# Nanobody variants against the His-Xaa-Ser system protein HxsD

The target is HxsD from Gammaproteobacteria, possibly a single domain of it: MHVDKAKKRIAKQVKKGFKGYPQISIEYFGTDASCATVVVVQFTLEEGSEVQEERFASQSDARENETIQTALIKIIDRANAISVIQVPTLTLIK

The starting nanobody, numbered sequentially along its chain: QVQLQESGGGLVQAGGSLRLSCAASERIDRFFFMGWYRQAPGKEREFVATIGFLGGTNYADSVKGRFTISRDNAKNTVYLQMNSLKPEDTAVYYCAAFEVARGSADEYWGQGTQVTVSS

Computed backbone of the complex, before any changes:
């Protein structure tokens, strides 16, 4: 999937807000605001279940990485995610 | 390469039960989640149930309360217990497994098993 299409689909899901479970939470990390080198995905299948977590590393800005953005859409779709949460700003790591 | 093999499909009367099995060629604890999906003639493939690595489950509204997904890590097998079957449950049922690693979400699918529910 083209990266722009994937980003738009994710943004559309985030704009809906919390609507229940399954829930996917996305957070971008980097050493500076211009480049997200890590994405953390948290995944809750039902209320009260343990949160599953996976990390994606990227050599370039993950927010523009077609493979990563496509992977996020696959997770959302195949898990039948009802809610998608995105931390709105990149979290700096030292 | 991961291989998934479904079994347990067949013909059953409405109100009856079937148990589907999905045997994996590798350890299923490597997958972020596994699930069951189905496709009826002339329709698109639809979600049925998922089970996550940590044991959480989720179901389509149409099967909630009637179907139960479970797994046996020692046997590398995921199950779908289908109770109170209806003619509208008639479909090919596919098992799928999702590995989330290396900046991607890799997906593996079985060949499918036919479930036919007669009225």
């Amino acid at each position: 999937m083209h990266v722009d299409k994937a980003k738009k689909r994710i943004a559309k899901q985030v704009k809906k807000g919390f609507k229940g479970y399954p829930q996917i939470s996305i957070e971008y990390f980097g050493t500076d605001a211009s480049c997200a080198t890590v994405v953390v995905v948290q995944f809750t299948l039902e209320e009260g279940s343990e949160v599953q977590e996976e990390r994606f590393a990227s050599q370039s800005d993950a927010r523009e990485n077609e493979t990563i953005q496509t992977a996020l859409i696959k997770i959302i779709d195949r898990a039948n995610a009802i809610s998608v949460i995105q931390v709105p700003t990149l979290t700096l790591i030292k | 390469q991961v291989q998934l093999q479904e079994s347990g499909g067949g013909l059953v009367q409405a109100g009856g039960s079937l148990r589907l099995s999905c045997a994996a060629s590798e350890r299923i604890d490597r997958f972020f989640f596994m699930g069951w999906y189905r496709q009826a003639p002339g329709k698109e493939r639809e979600f049925v149930a998922t089970i996550g690595f940590l044991g959480g489950t989720n179901y389509a509204d149409s099967v909630k309360g009637r179907f139960t997904i479970s797994r046996d890590n020692a046997k590398n097998t995921v199950y779908l217990q289908m109770n109170s079957l209806k003619p509208e449950d008639t479909a090919v049922y596919y098992c799928a497994a999702f590995e989330v690693a290396r900046g991607s979400a890799d997906e593996y699918w079985g060949q499918g098993t036919q479930v036919t529910v007669s009225s």

All structures and binding effects described here are computed predictions, not experimental measurements.

## 1. V to L at position 100

In the binder's CDR3 loop, V100 rests against target residues E54, F56 and I75. What does the slightly longer leucine do here?

Predicted affinity is about the same, so the starting design remains the parent sequence, the best so far and the basis of the next variant. L100 meets the same target residues as valine, and its extra carbon appears to add little in this setting.

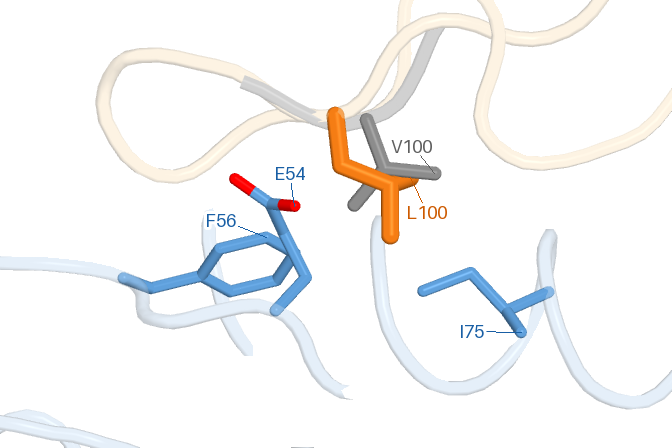
V to L at position 100, with the old side chain in gray, the new one in orange and target residues E54, F56 and I75 in blue. In every panel, a dashed line is a polar contact in that particular model; the text follows the consensus of the predictions, so the two can differ.

## 2. G to Y at position 103

G103 in CDR3 has no side chain and only grazes the target's F56, T67, I68 and A71. How does a large aromatic residue fare in its place?

The modelled interface improves greatly, and this variant becomes the parent sequence. Y103 lies against target A57. Binder R102 gains a backbone-to-backbone hydrogen bond with that same alanine, and binder A105 meets target F56, although V100 loses touch with target I75. Replacing a flexible glycine probably adds contact surface and helps settle the loop along this target strand.

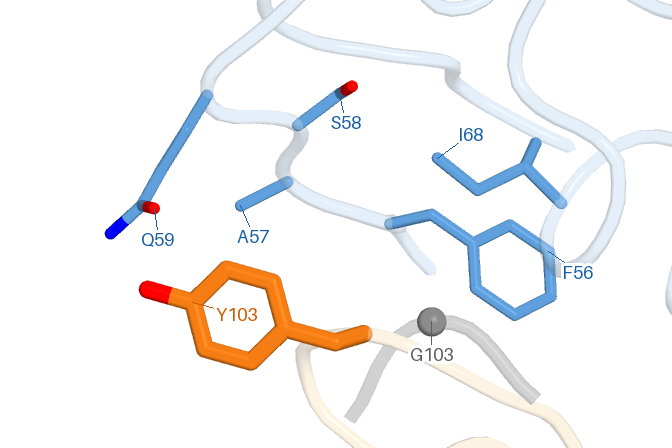
G to Y at position 103, with target residues F56, A57, S58, Q59 and I68.

## 3. V to L at position 100, alongside Y103

With Y103 in place, binder V100 touches only E54 and F56 of the target. How does leucine compare in this loop?

The variant scores below the parent sequence, and valine stays. L100 keeps those contacts and also reaches target I75, so the contacts do not explain the decline. An added hydrophobic contact does not guarantee a better design.

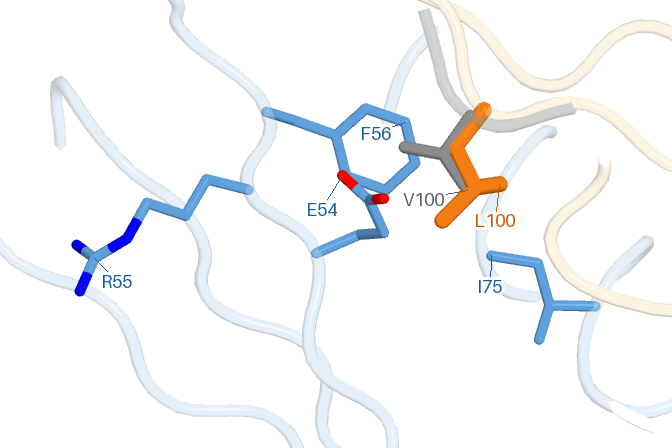
V to L at position 100, with target residues E54, R55, F56 and I75.

## 4. R to N at position 102

The backbone of R102 in CDR3 is hydrogen-bonded to the backbone of target A57. What happens when this long, charged residue becomes a short, neutral asparagine?

The mutation is predicted to weaken binding and is not kept. N102 merely brushes target R55, F56 and A57, and the hydrogen bond is gone, though binder A105 gains contact with target I75. Asparagine has the same backbone atoms to offer, so the arginine side chain may matter for how the loop sits.

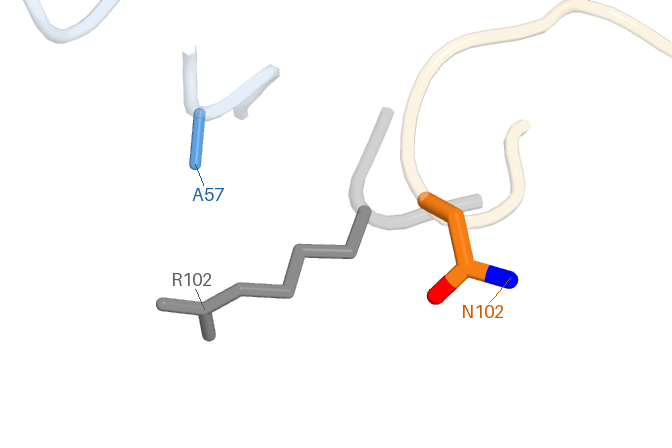
R to N at position 102, with target residue A57.

## 5. F to L at position 98

F98, near the start of CDR3, leans on R78 in a target helix. What follows from exchanging its ring for a smaller, aliphatic leucine?

Predicted affinity increases, and L98 joins Y103 in the parent sequence. Leucine contacts target K74 and I75 as well as R78, and may fit the helix surface better than a flat ring does. Although lysine and arginine have charged tips, their hydrocarbon stems make good packing partners.

Elsewhere, binder Y37 gains a hydrogen bond to target R78, binder N58 gains one to the backbone of target A79, and V100 regains target I75. In exchange, the binder gives up T57's hydrogen bond to target E46, N58's contact with target P22 and E107's salt bridge to target K74.

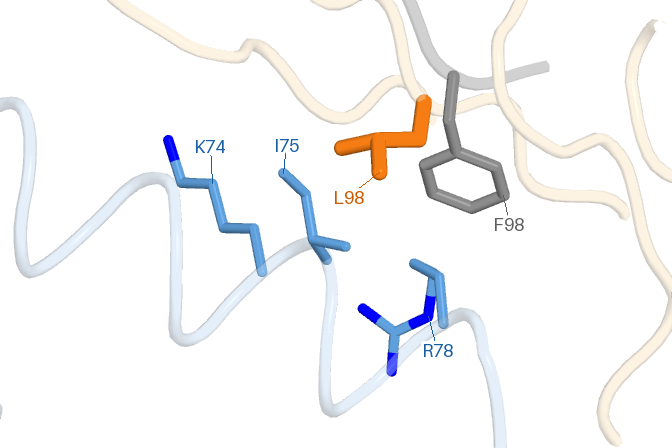
F to L at position 98, with target residues K74, I75 and R78.

## 6. F to A at position 53

F53 in CDR2 lies against target Q52 and makes a backbone hydrogen bond to it. What is the effect of trimming its side chain to a methyl group?

Predicted binding is essentially unchanged, and the parent sequence keeps F53. A53 retains the hydrogen bond but not the packing, and its binder neighbor L54 loses its own backbone hydrogen bond to Q52. The ring seems to contribute little.

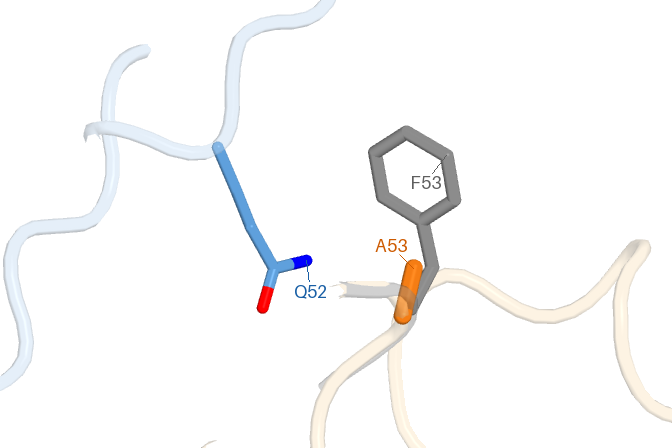
F to A at position 53, with target residue Q52.

## 7. A to Y at position 105

A105 in CDR3 sits against target F56 and A71 and makes a backbone hydrogen bond to target K74. How does the interface respond to tyrosine here?

The modelled interface deteriorates sharply, so alanine stays. Y105 touches A71 and K74 but loses the F56 contact and the hydrogen bond. Binder F33 also loses its packing on target R78, binder Y37 a hydrogen bond to that arginine, and binder L98 its contact with target K74. The ring probably needs more room than is available and disturbs the binder's fit along the helix.

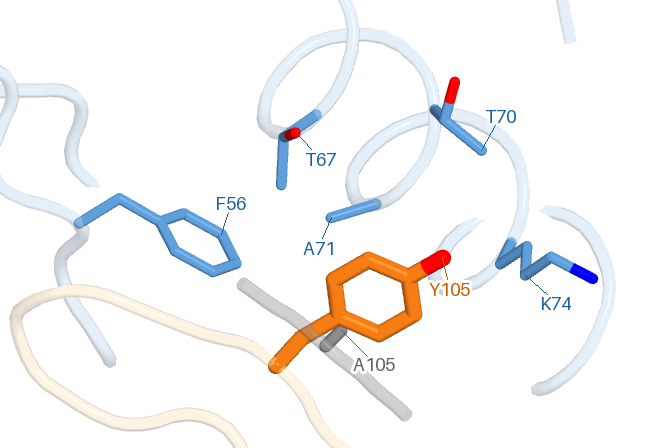
A to Y at position 105, with target residues F56, T67, T70, A71 and K74.

## 8. A to I at position 105

Binder A105 contacts both F56 on a target strand and A71 on the target helix. What about isoleucine, which is nonpolar and smaller than tyrosine?

This variant scores far below the parent sequence and is set aside. I105 touches F56, A71 and now target I75, but its backbone hydrogen bond to target K74 is absent. The hydrogen bonds that binder Y37 and N58 gained in variant 5 disappear too. Even a medium-sized side chain appears to crowd this spot.

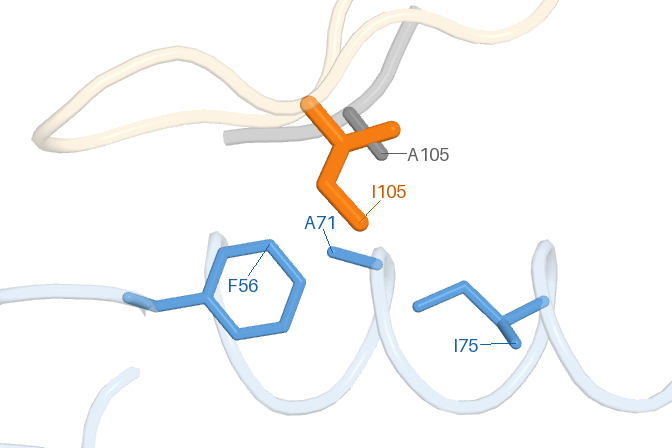
A to I at position 105, with target residues F56, A71 and I75.

## 9. Y to N at position 103

Binder Y103 rests on target A57. What changes when a small, polar asparagine replaces it?

The variant scores about level with the parent sequence, which keeps Y103. N103 lies against target F56 and I68 and hydrogen-bonds to the backbone of A57, while binder R102 loses its hydrogen bond and packing there. Binder Y37 trades its bond to the backbone of target R78 for one to target N80. An aromatic ring thus seems optional, since both tyrosine and asparagine can engage this strand.

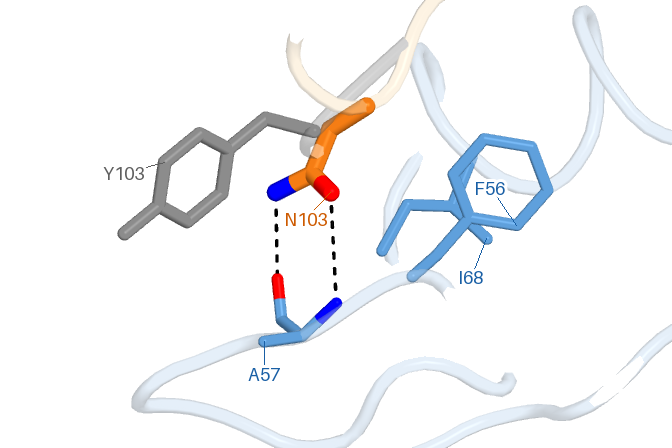
Y to N at position 103, with target residues F56, A57 and I68.

## 10. S to K at position 104

S104 in CDR3 makes only glancing contact with target F56, T67 and A71. What does a long, positively charged lysine do here?

Lysine is predicted to diminish binding, so serine is retained. K104 is just as loosely engaged with those residues. Binder A105 gains contact with target K74, and binder R102 stops packing against target A57, but both shifts also occur in variant 9 without a net cost. The contacts therefore offer no clear explanation.

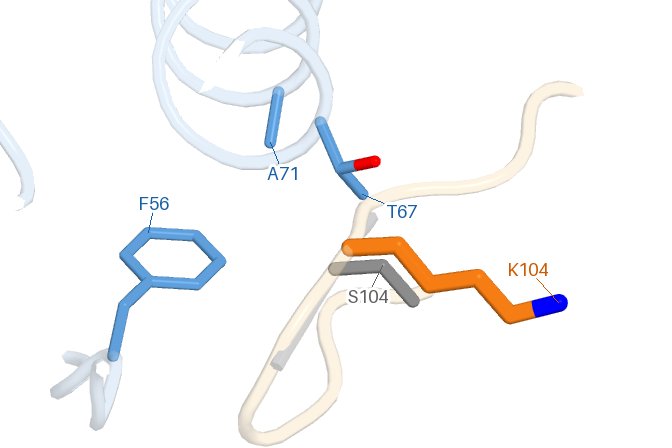
S to K at position 104, with target residues F56, T67 and A71.

## 11. E to D at position 107

E107 in CDR3 lies against target K74 and R78 and forms a salt bridge with R78. How does aspartate, with the same charge and one carbon fewer, compare?

Predicted affinity decreases, and glutamate stays. D107 preserves the salt bridge but no longer packs against either residue, and binder Y37 loses its hydrogen bond to the backbone of target R78. Length seems to matter as well as charge, perhaps because glutamate can lie along the basic side chains while pairing with the arginine.

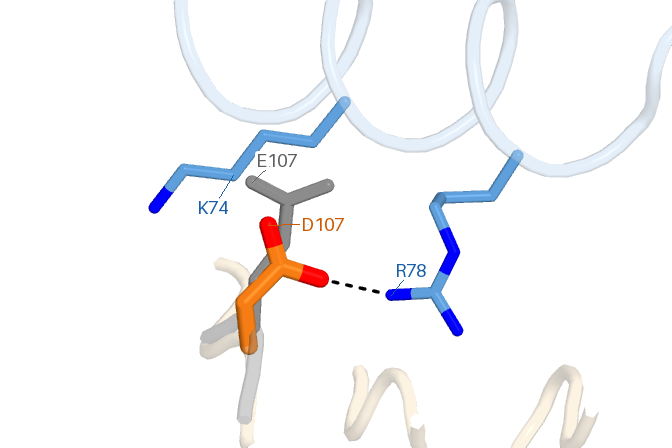
E to D at position 107, with target residues K74 and R78.

## 12. V to L at position 100, alongside L98 and Y103

In the current parent sequence, binder V100 touches target E54, F56 and I75. What does leucine do now that position 98 is also leucine?

Here the mutation is predicted to strengthen binding, and L100 is carried forward. It touches the same target residues as valine, so the contacts alone do not account for the gain. The only sequence difference from variant 3 is at position 98, which suggests that L98 lets the longer side chain settle more comfortably near target I75 than F98 does.

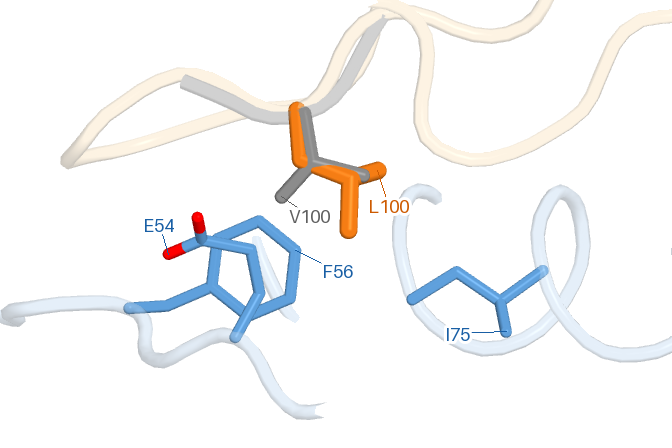
V to L at position 100, with target residues E54, F56 and I75.

## 13. R to G at position 102

Binder R102 rests against target A57, and their backbones share a hydrogen bond. What happens if its side chain is removed altogether?

The modelled interface deteriorates, and arginine is kept. G102 still makes the hydrogen bond, but neither it nor binder Y103 packs against A57, and binder F32 loses contact with target F43. The backbone bond alone is evidently not enough. Together with variant 4, this suggests that arginine helps position the loop in a way that asparagine and glycine do not.

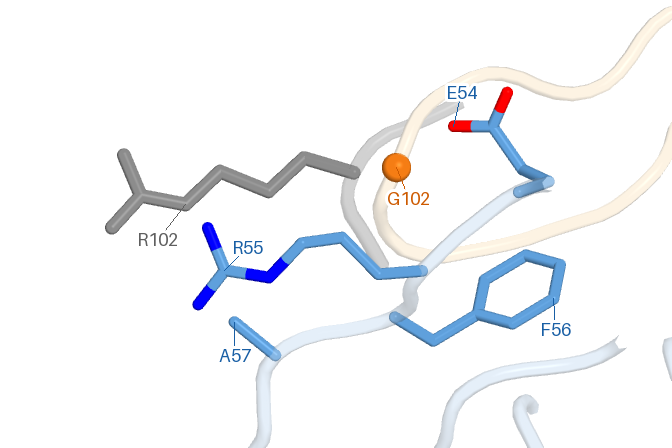
R to G at position 102, with target residues E54, R55, F56 and A57.

## 14. L to G at position 54

L54 in CDR2 lies across target E50 and Q52 and makes a backbone hydrogen bond to Q52. How does glycine fare at this position?

Predicted affinity decreases steeply, so leucine remains. G54 hardly reaches Q52, binder F53 loses both its packing and its hydrogen bond there, and binder N58 leaves target L45. New contacts, including a hydrogen bond from binder T50 to the backbone of target R78, do not compensate. Leucine probably anchors this part of CDR2 by covering the nonpolar stems of the target's E50 and Q52.

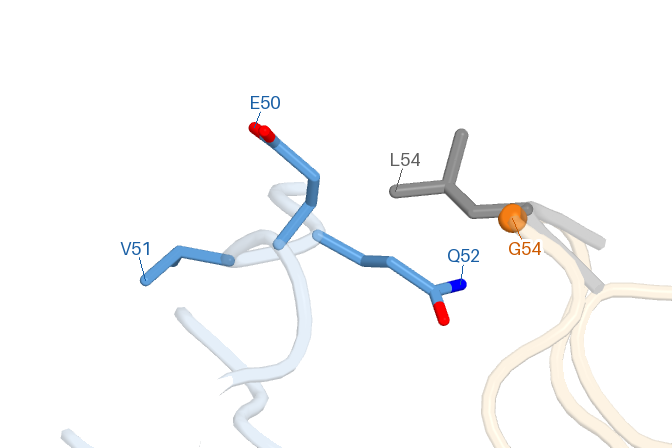
L to G at position 54, with target residues E50, V51 and Q52.

## 15. L to I at position 98

Binder L98 contacts K74, I75 and R78 on the target helix. What is the effect of isoleucine, which has the same atoms but branches closer to the backbone?

The mutation is predicted to weaken binding greatly and is dropped. I98 reaches only R78. Binder Y37 and N58 lose the hydrogen bonds gained in variant 5, while T57 and N58 return to contacts seen in the starting design. Phenylalanine also packs only on target R78, so leucine's advantage probably lies in its shape more than in its size or hydrophobicity.

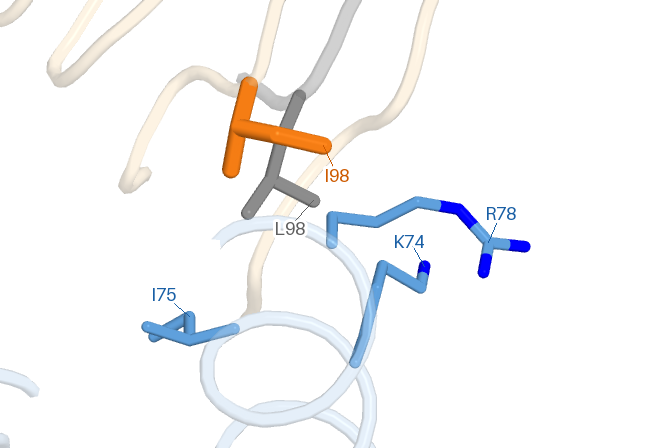
L to I at position 98, with target residues K74, I75 and R78.

## 16. L to D at position 54

Binder L54 covers target E50 and Q52, with a backbone hydrogen bond to the latter. What happens with aspartate, similarly branched but negatively charged?

The variant scores far below the parent sequence and is not adopted. The prediction gives no reliable placement of the binder, so new contacts cannot be described. Plausibly, aspartate gives up the nonpolar packing, as glycine does, and also brings a negative charge close to target E50.

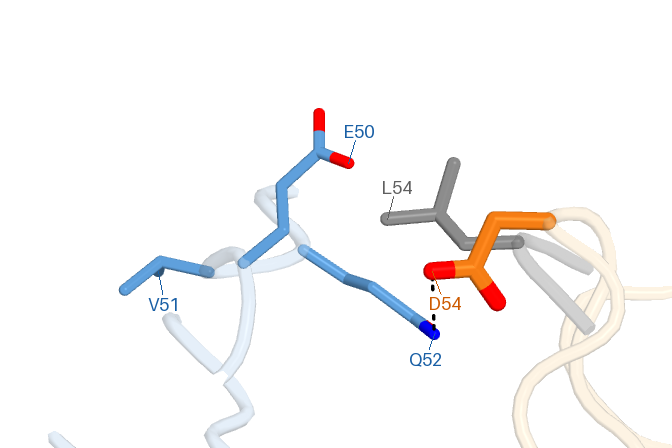
L to D at position 54, with target residues E50, V51 and Q52.

## 17. A to L at position 105

With L100 present, binder A105 touches target A71 and keeps its backbone hydrogen bond to target K74. How does leucine perform here?

Leucine is predicted to diminish binding severely, and alanine is retained. L105 contacts target F56, A71, K74 and I75, yet its backbone hydrogen bond is lost, as is a hydrogen bond from binder Y37 to target R78. Tyrosine and isoleucine cause these same losses, which suggests that bulk at position 105 upsets the fit along the helix.

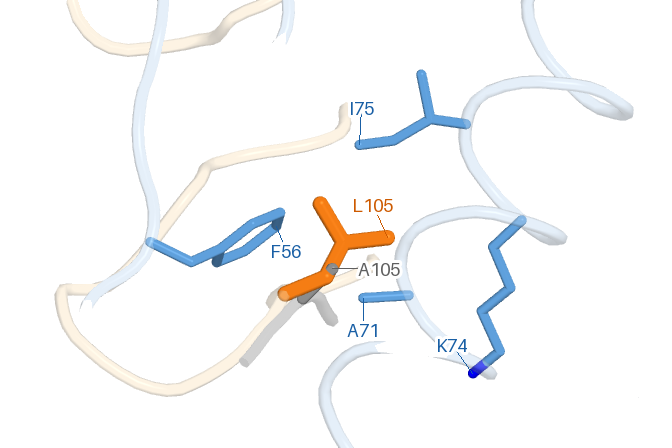
A to L at position 105, with target residues F56, A71, K74 and I75.

## The best design and what the target favors

Variant 12 is the best overall, combining F to L at position 98, V to L at position 100 and G to Y at position 103. It scores far above the starting design, and its interface is predicted with confidence.

Its sequence is: QVQLQESGGGLVQAGGSLRLSCAASERIDRFFFMGWYRQAPGKEREFVATIGFLGGTNYADSVKGRFTISRDNAKNTVYLQMNSLKPEDTAVYYCAALELARYSADEYWGQGTQVTVSS

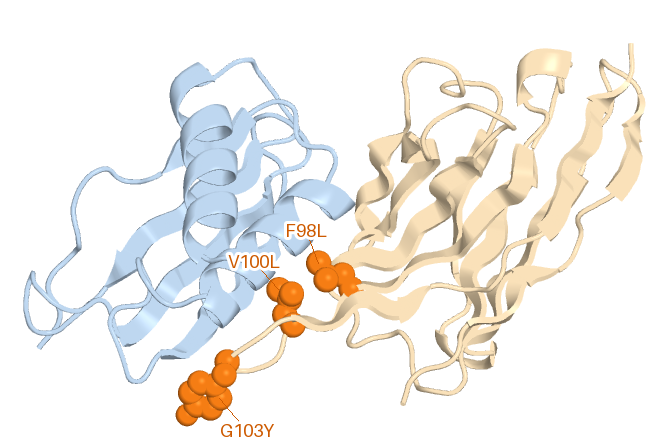
The whole final complex, with the target in pale blue, the binder in pale orange and the side chains that differ from the start as orange spheres.

Against the target helix bearing A71, K74, I75 and R78, the predictions favor a closely fitted CDR3: leucine at 98, a small alanine at 105 and glutamate at 107 for both reach and charge. Along the target strand from E54 to A57, they favor arginine at binder position 102 and a side chain at 103 that engages A57, with tyrosine and asparagine about equal. Leucine at 100 spans strand and helix, but is favored only once L98 is present.

In CDR2, the predictions favor a nonpolar leucine at 54 against target E50 and Q52, whereas the ring at 53 appears dispensable. Binder F32, F33, Y37, F47, N58 and W109 complete the modelled interface, with F33, Y37 and W109 gathered around target R78, but no variant tests alternatives to them.

The predictions weigh most heavily against larger side chains at 105, isoleucine at 98, and glycine or aspartate at 54. They also disfavor asparagine or glycine at 102, lysine at 104 and aspartate at 107.